Interviewer: The target is a DUF3168 domain-containing protein: MSTARMVYQALVRTKELTQLLAHGKKSIYHGHSPNAGTYPVLVYSVISDVPALSADGTELERRITVRIHILTKDGRCRAIHRAVQNTLLPLGFVRAQTQELVEKDIFVEITDYKTAVEGE

The starting binder is a nanobody, numbered sequentially along its chain: DVQLVESGGGLVQPGGSLRLSCAASESISDDDIIAWYRQGPGEQRELVAVIMLENFKRYADSVKGRFTISRDNAKNMVYLLMSNLRPEDTAVYYCNRLYESPWGQGTQVTVSS

Here is the predicted structure of the unmutated complex.
């Protein structure tokens, strides 16, 4: 679980990000939607982890996709989105796509970040 | 809190090599991401390389293929091996936990004929 742990540590140490969340680092969740009355919150998950090269090749590489959900009550997620991007891009992630939806008066922005990781 | 102290800087000719050291005052957590940064004259500080305990490594494009970050767990050390140095690598180099402050004094690397 090194990828999920690495993402968590990078996110909680980004003060630009945690200062925008309702309860700082405690508003960053792994894997499941919070049943919280307080927003903004952030959810991260590894949604794809596939080998890219065989073990018989010269290099073993894995392709990883991390999904970020930003949940707000007012739809104001741009600063949070930017802070997440500023956290993950220097670590070799590339932003893939962003989607937006509303569920029960909660605004959700979903962004996927992709990276390749050596299998060592 | 862990303090990180940089050393190993110096004057080197273009094409030369140098190894920087980052010594931790106490054990570095398995959860820590350690980074090398540099700041050239009149420039903003930039991220050069990162390492996590499990050999997760990333490099800035400007140094990829020339610099190698590594870690010695037994000695609580992180190293930056710099090869094929260029004048534009001249900077004060800092190590720190990723995205943390404050910064140490750094170690000066000067690449000059």
């Amino acid at each position: 679980m090194s990828t999920a742990r690495m993402v968590y540590q990078a996110l909680v140490r980004t003060k630009e990000l945690t200062q925008l969340l309702a309860h700082g680092k405690k508003s960053i969740y792994h894997g499941h939607s919070p049943n919280a009355g307080t927003y903004p919150v952030l959810v991260y998950s590894v949604i794809s982890d596939v080998p890219a090269l065989s073990a018989d090749g010269t290099e073993l590489e894995r392709r990883i996709t991390v999904r970020i959900h930003i949940l707000t009550k007012d739809g104001r997620c741009r600063a949070i989105h930017r802070a997440v991007q500023n956290t993950l891009l220097p670590l070799g992630f590339v932003r893939a796509q962003t989607q937006e939806l509303v569920e029960k008066d909660i605004f959700v922005e979903i962004t996927d970040y992709k990276t390749a990781v050596e299998g060592e | 809190d862990v303090q990180l102290v940089e050393s190993g800087g110096g004057l080197v000719q273009p094409g030369g090599s140098l190894r920087l050291s980052c010594a931790a005052s106490e054990s570095i957590s398995d959860d820590d991401i350690i980074a090398w940064y540099r700041q050239g004259p009149g420039e903003q500080r930039e991220l050069v390389a990162v390492i996590m305990l499990e050999n997760f490594k990333r490099y800035a494009d400007s140094v990829k293929g020339r610099f190698t970050i590594s870690r010695d767990n037994a000695k609580n050390m992180v190293y930056l091996l710099m090869s094929n140095l260029r004048p534009e690598d001249t900077a004060v180099y800092y190590c720190n936990r990723l995205y943390e402050s404050p910064w140490g004094q750094g170690t000066q690397v000067t690449v000059s004929s």

Where do they meet?

Designer: On a mostly helical target surface, with R5 and R13 supplying positive charge and M6, P90 and L91 offering nonpolar contact. All three of the binder's CDR loops reach it. Every structure and outcome here is computed, not measured.

Interviewer: The first trial is V50Y, in CDR2, where the valine just grazes target L91. What happens?

Designer: It ranks far below the start, and no reliable pose emerges. There is probably too little room for a ring.

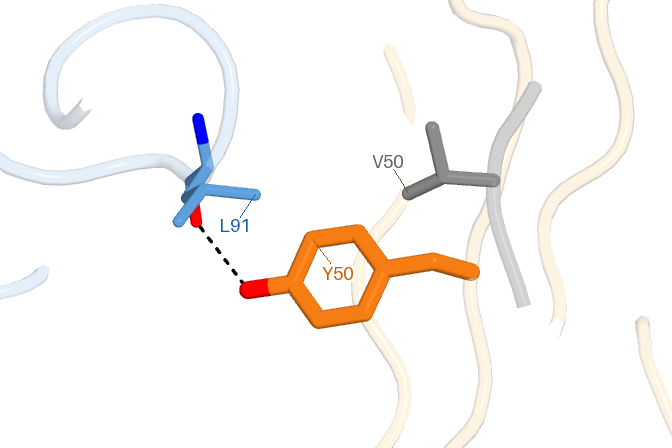
V50Y near target L91, with the old side chain gray, the new one orange and target residues blue. Dashes in these pictures mark polar contacts in a single prediction; a bond that most other predictions lack is treated as absent in the text.

Interviewer: What about F56Y with R58N, both in CDR2? F56 rests on target M6 and V117, while R58 lies against L91 and hydrogen-bonds to T115 and the backbones of L91 and A116.

Designer: Predicted affinity is higher, making this the current lead. The pose shifts: Y56 meets target R62 and T115 and hydrogen-bonds to the L91 backbone, while N58 bonds to the P90 backbone and touches L91 and G92. Both may suit the exposed backbone here, but their contributions can't be separated.

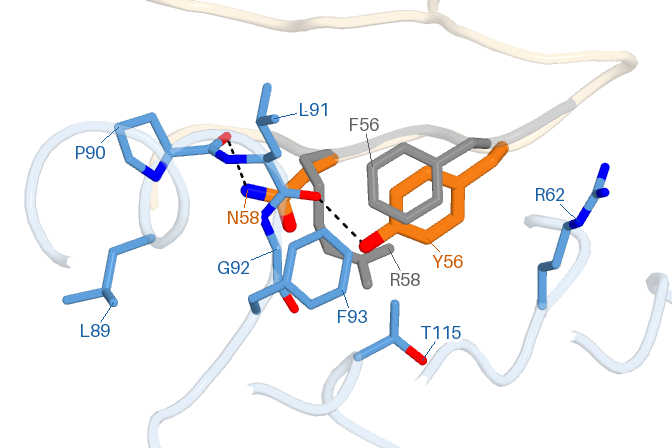
F56Y and R58N near target R62, P90, L91 and T115, with the old binder laid onto the new pose.

Interviewer: Next come D31R in CDR1 and Y99G in CDR3. D31 forms a salt bridge with target R5, and Y99 lies against R13 and T87, hydrogen-bonding to the N86 and T87 backbones.

Designer: The pair ranks far lower, without a dependable pose. Arginine would face a like charge and glycine gives up the ring, so either could be responsible.

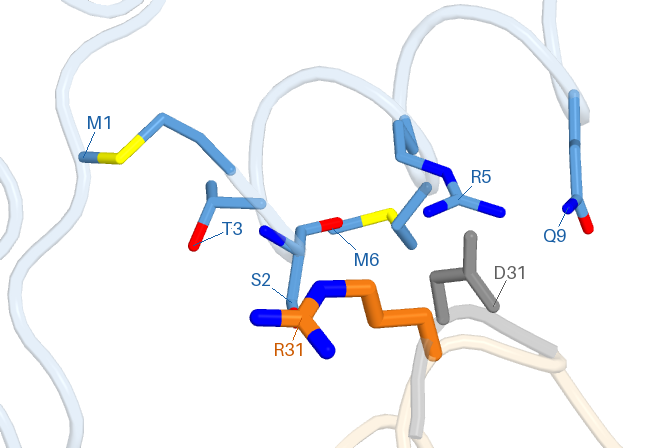
D31R near target R5, M6 and Q9, laid onto the earlier pose.

Interviewer: And L98V with Y99M? L98 sits against target L91, and Y99 against R13 and T87.

Designer: Predicted binding is much weaker, and the binder's placement is uncertain. Shortening the leucine or losing the ring may deprive CDR3 of support.

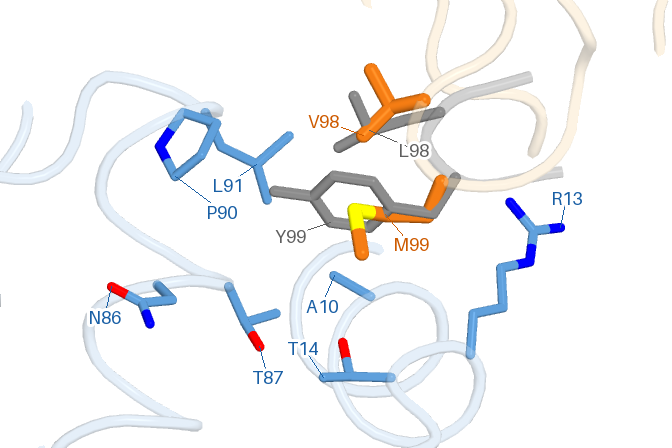
L98V and Y99M near target R13, T87 and L91.

Interviewer: M52A trims a CDR2 side chain that touches target M6 and L91. How does it fare?

Designer: It is predicted to bind more tightly and becomes the current lead. A52 still touches M6, and the pose shifts so that binder D31 reaches target Q9, L53 reaches R5, and E54 hydrogen-bonds to S2. Some other contacts go, but less bulk apparently lets the loops settle better.

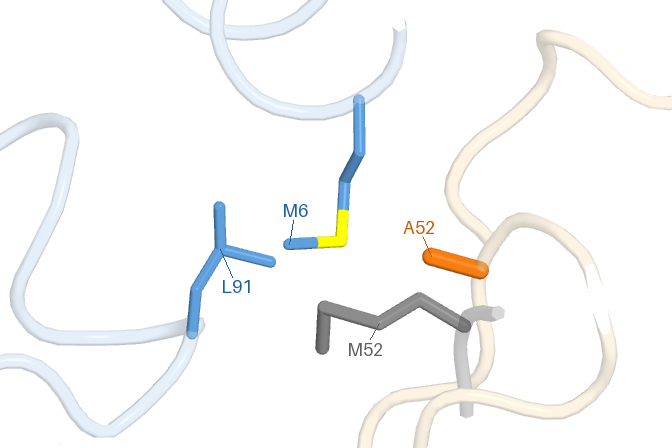
M52A beside target M6 and L91.

Interviewer: Now A52V with Y56W. A52 touches target M6, while Y56 contacts M6, R62, I64 and L91 and bonds to the L91 backbone.

Designer: That ranks lower. V52 keeps M6, and W56 reaches F93 and T115 but lacks the backbone bond. Binder E54 also leaves target S2, so the added bulk may displace the loop.

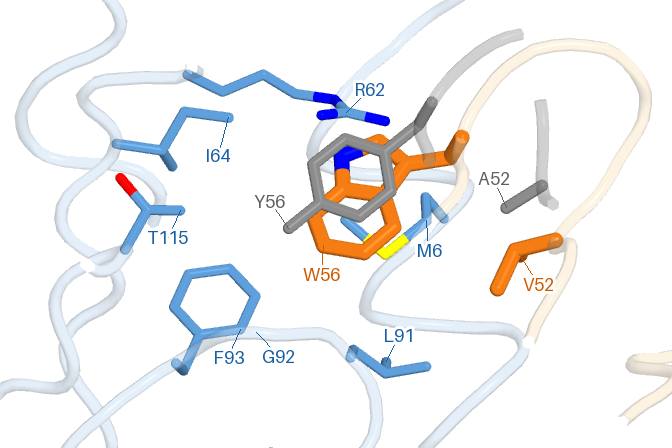
A52V and Y56W near target M6, R62, L91 and F93.

Interviewer: What of D32L and E54T? D32 pairs with target R13, and E54 hydrogen-bonds to S2.

Designer: Predicted affinity is far lower, with no trustworthy pose. Leucine cannot form a salt bridge and threonine may not reach the serine, though neither change is tested alone.

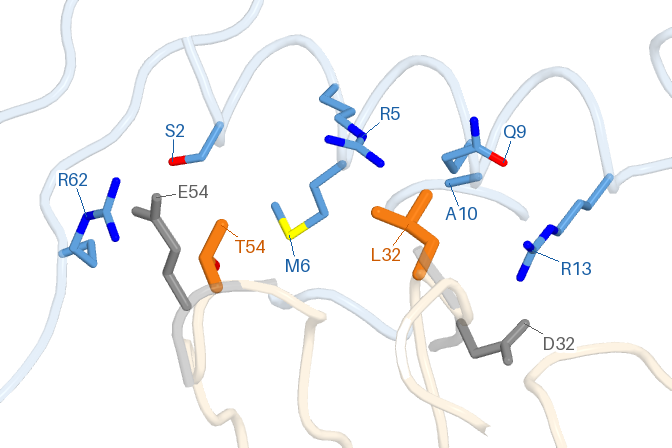
D32L and E54T near target S2 and R13, laid onto the earlier pose.

Interviewer: Then D31T with Y99L. D31 pairs with target R5 and touches Q9 and R13; Y99 lies on A10, R13 and T87, bonding to the T87 backbone.

Designer: This one is predicted to bind more weakly. T31 touches R5 and Q9 without a salt bridge, and L99 only brushes A10, T14 and T87. Binder E100 picks up target R13, but that seemingly cannot replace the lost charge and ring.

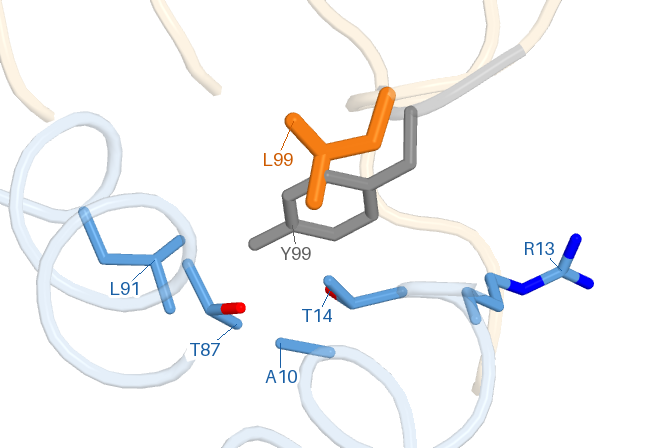
Y99L near target A10, R13, T14 and T87.

Interviewer: How about V50L, where the valine skims target P90 and L91?

Designer: It ranks lower. L50 makes firmer contact with L91, but binder I33 loses target A10 and L98 loses P90. As with tyrosine, extra size here may disturb the surrounding fit.

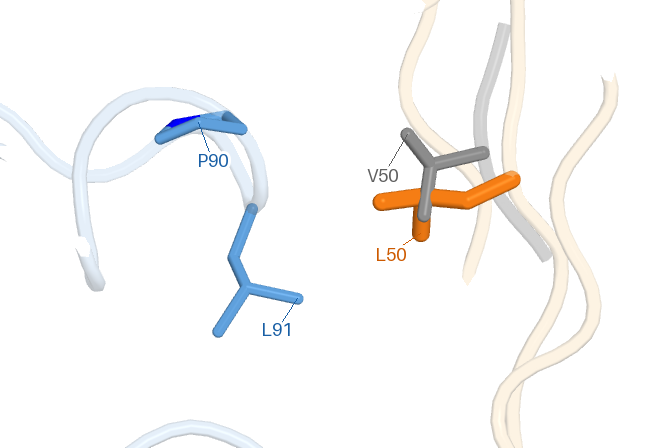
V50L beside target P90 and L91.

Interviewer: The next trial combines L53G and Y56F. L53, in CDR2, covers target S2, R5 and M6, and Y56 bonds to the L91 backbone.

Designer: Predicted affinity drops. G53 merely grazes target M1, F56 keeps M6 and L91 without the hydrogen bond, and binder E54 loses S2. Both the leucine's surface and the tyrosine's hydroxyl could matter.

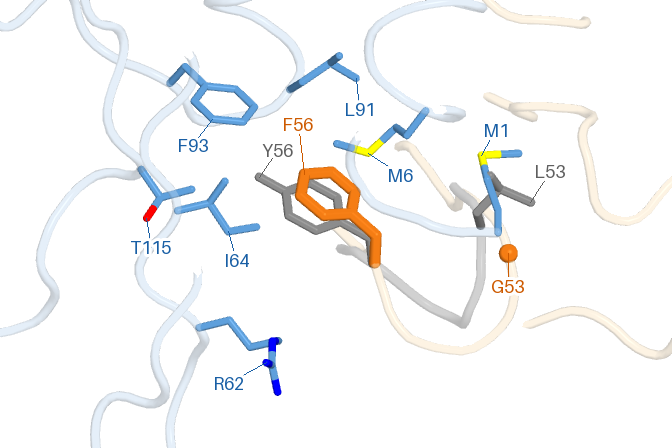
L53G and Y56F near target M1, M6 and L91.

Interviewer: And D31Q with E54H, replacing the acids that meet target R5 and S2?

Designer: It ranks far below the current lead, and no pose is convincing. Losing negative charge against a site bearing several arginines is a plausible cause.

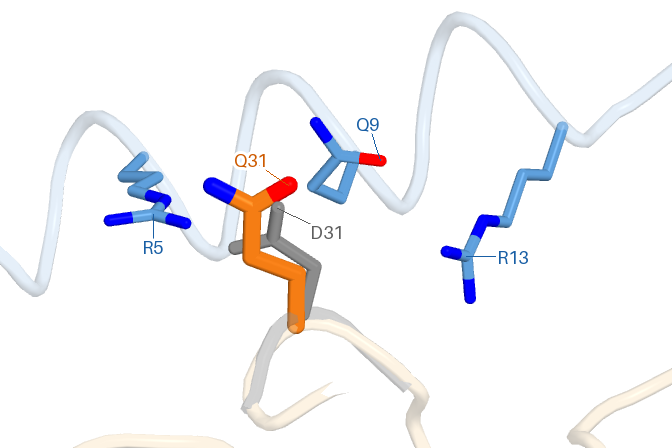
D31Q near target R5, Q9 and R13, laid onto the earlier pose.

Interviewer: Y56I changes only the tyrosine that spans target M6, R62, I64 and L91. What follows?

Designer: Predicted binding is much weaker. I56 retains M6 and I64 but loses R62 and L91, backbone bond included, and binder E54 leaves target S2. Nonpolar character alone seems insufficient; the position appears to need tyrosine's reach and shape.

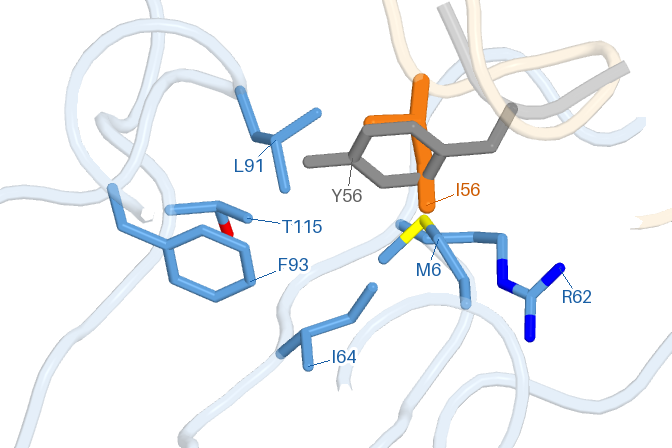
Y56I near target M6, R62, I64 and L91.

Interviewer: What about D31Q with D32Q, where the aspartates pair with target R5 and R13?

Designer: The variant ranks lower. Q31 hardly reaches R5 and Q9, and Q32 makes no lasting contact. Glutamine is polar but neutral, which suggests that charge matters in this part of CDR1.

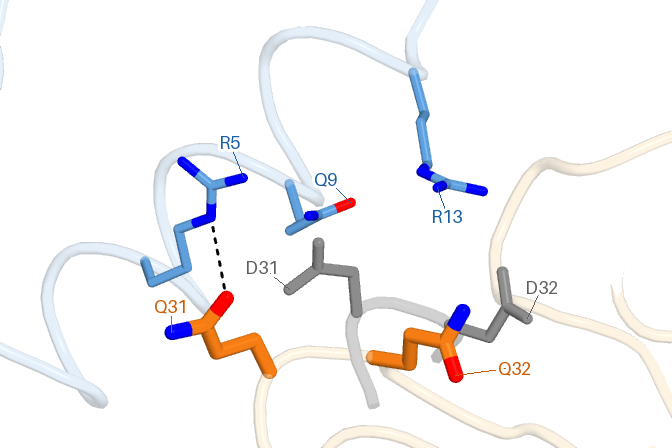
D31Q and D32Q near target R5, Q9 and R13.

Interviewer: E54D shortens the acid that hydrogen-bonds to target S2. How does that compare?

Designer: Predicted affinity is essentially unchanged, so the current lead stays. D54 only brushes target S2 and R62. The hydrogen bond may be worth little as long as the charge remains.

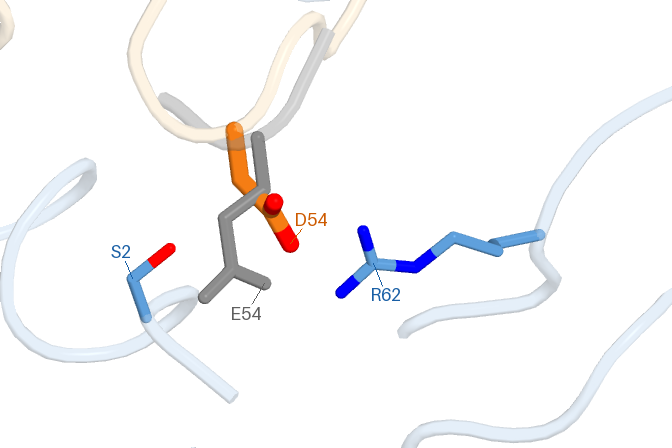
E54D near target S2 and R62.

Interviewer: Now A52M with Y56W, altering the alanine on target M6 and the tyrosine bonded to the L91 backbone.

Designer: It is predicted to bind more weakly. M52 regains L91, and W56 contacts M6, R62 and I64 without the backbone bond. The binder contacts gained with alanine, to target Q9, R5 and S2, disappear, again suggesting crowding.

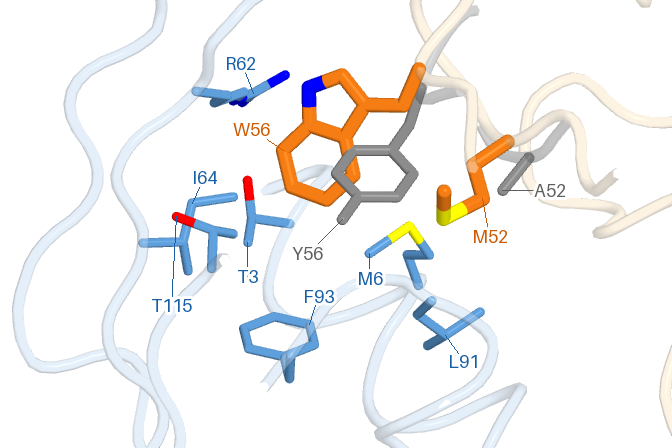
A52M and Y56W near target M6, R62, I64 and L91.

Interviewer: And L53V with Y99F? L53 covers target S2, R5 and M6, while Y99 meets A10, R13 and T87.

Designer: It ranks about level and isn't carried forward. V53 keeps only S2, F99 rests on T87 and P90, and binder E100 takes over from D32 in pairing with target R13. At position 99, the ring may matter more than the hydroxyl.

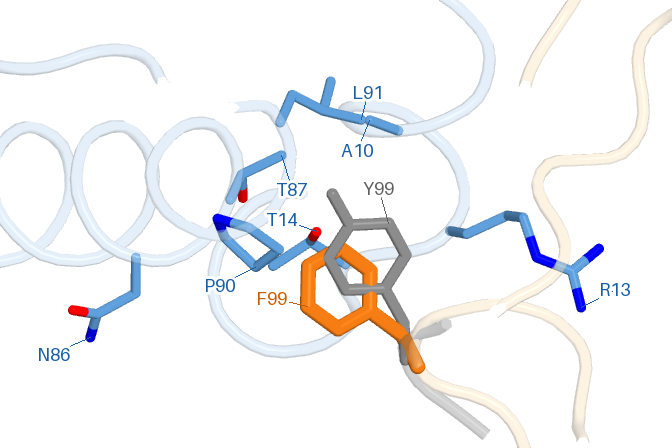
Y99F near target R13, T87 and P90.

Interviewer: What does L53Q alone do to that contact with target S2, R5 and M6?

Designer: Predicted affinity is lower. Q53 hydrogen-bonds to the S2 backbone and still touches M6, but loses R5. Since the valine variant also loses R5 yet holds level, the likelier cost is putting a polar group on a nonpolar contact.

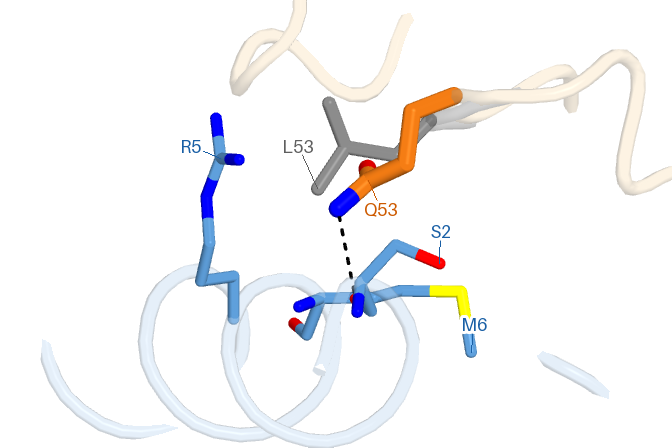
L53Q beside target S2, R5 and M6.

Interviewer: Next is E54D with E100D. E54 bonds to target S2, and E100, in CDR3, has no consistent target contact.

Designer: This ranks higher and becomes the current lead. D54 holds the S2 hydrogen bond, D100 bonds to the target's K15 backbone, and binder V50 settles against P90. E54D alone makes little difference, so the gain probably comes from the shorter acid at 100, or from the combination.

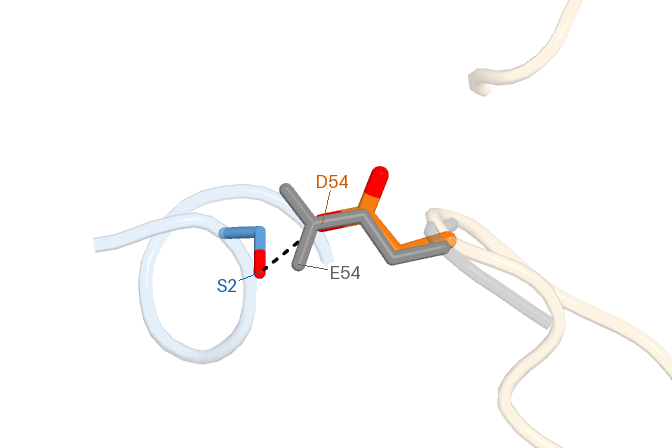
E54D beside target S2.

Interviewer: And D32W with N58I? D32 pairs with target R13, while N58 bonds to the P90 backbone and touches L91 and G92.

Designer: The pair is predicted to bind far more weakly, and no reliable pose is found. Each change swaps a polar partner for a hydrophobic group, and either might unseat the binder.

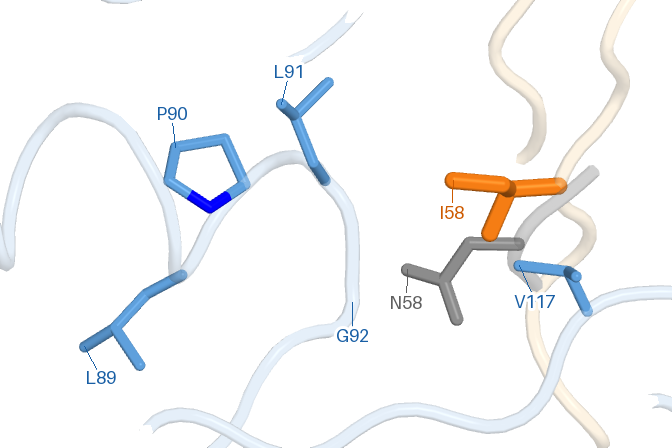
N58I near target P90, L91 and G92.

Interviewer: Which design comes out best overall?

Designer: The one carrying M52A, E54D, F56Y, R58N and E100D. It ranks far above the start, with a confidently predicted interface: DVQLVESGGGLVQPGGSLRLSCAASESISDDDIIAWYRQGPGEQRELVAVIALDNYKNYADSVKGRFTISRDNAKNMVYLLMSNLRPEDTAVYYCNRLYDSPWGQGTQVTVSS

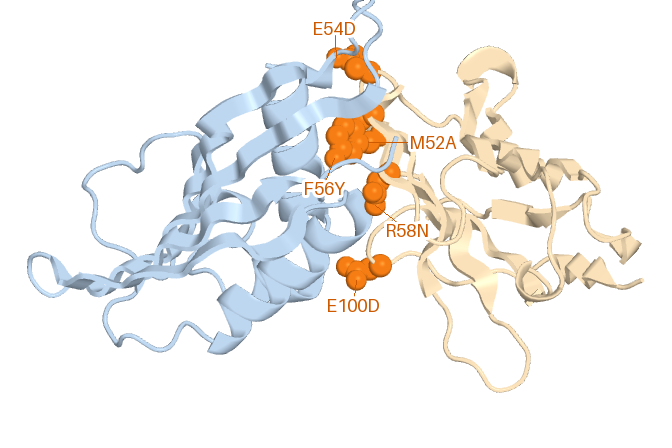
The final complex, with the target pale blue, the binder pale orange and side chains that differ from the start as orange spheres.

Interviewer: So what does this target want from a binder?

Designer: The predictions favor acids around a closely fitted nonpolar center. Binder D31 and D32 pair with target R5 and R13, an acid at 54 faces S2, and aspartate at 100 reaches the K15 backbone. Y56 covers target M6, I64 and L91 and, with N58, hydrogen-bonds to the backbone of P90 and L91. Position 99 appears to want an aromatic ring against target T87, and 53 a nonpolar side chain near S2. Binder I33, L47 and L98 complete the contact with target P90 and L91.

The predictions also favor keeping valine at 50 and alanine at 52. They argue against enlarging either, neutralizing the CDR1 acids, replacing Y56 or removing the ring at 99. Many of those changes come in pairs, so the clearest single-position evidence is for 50, 52, 53 and 56.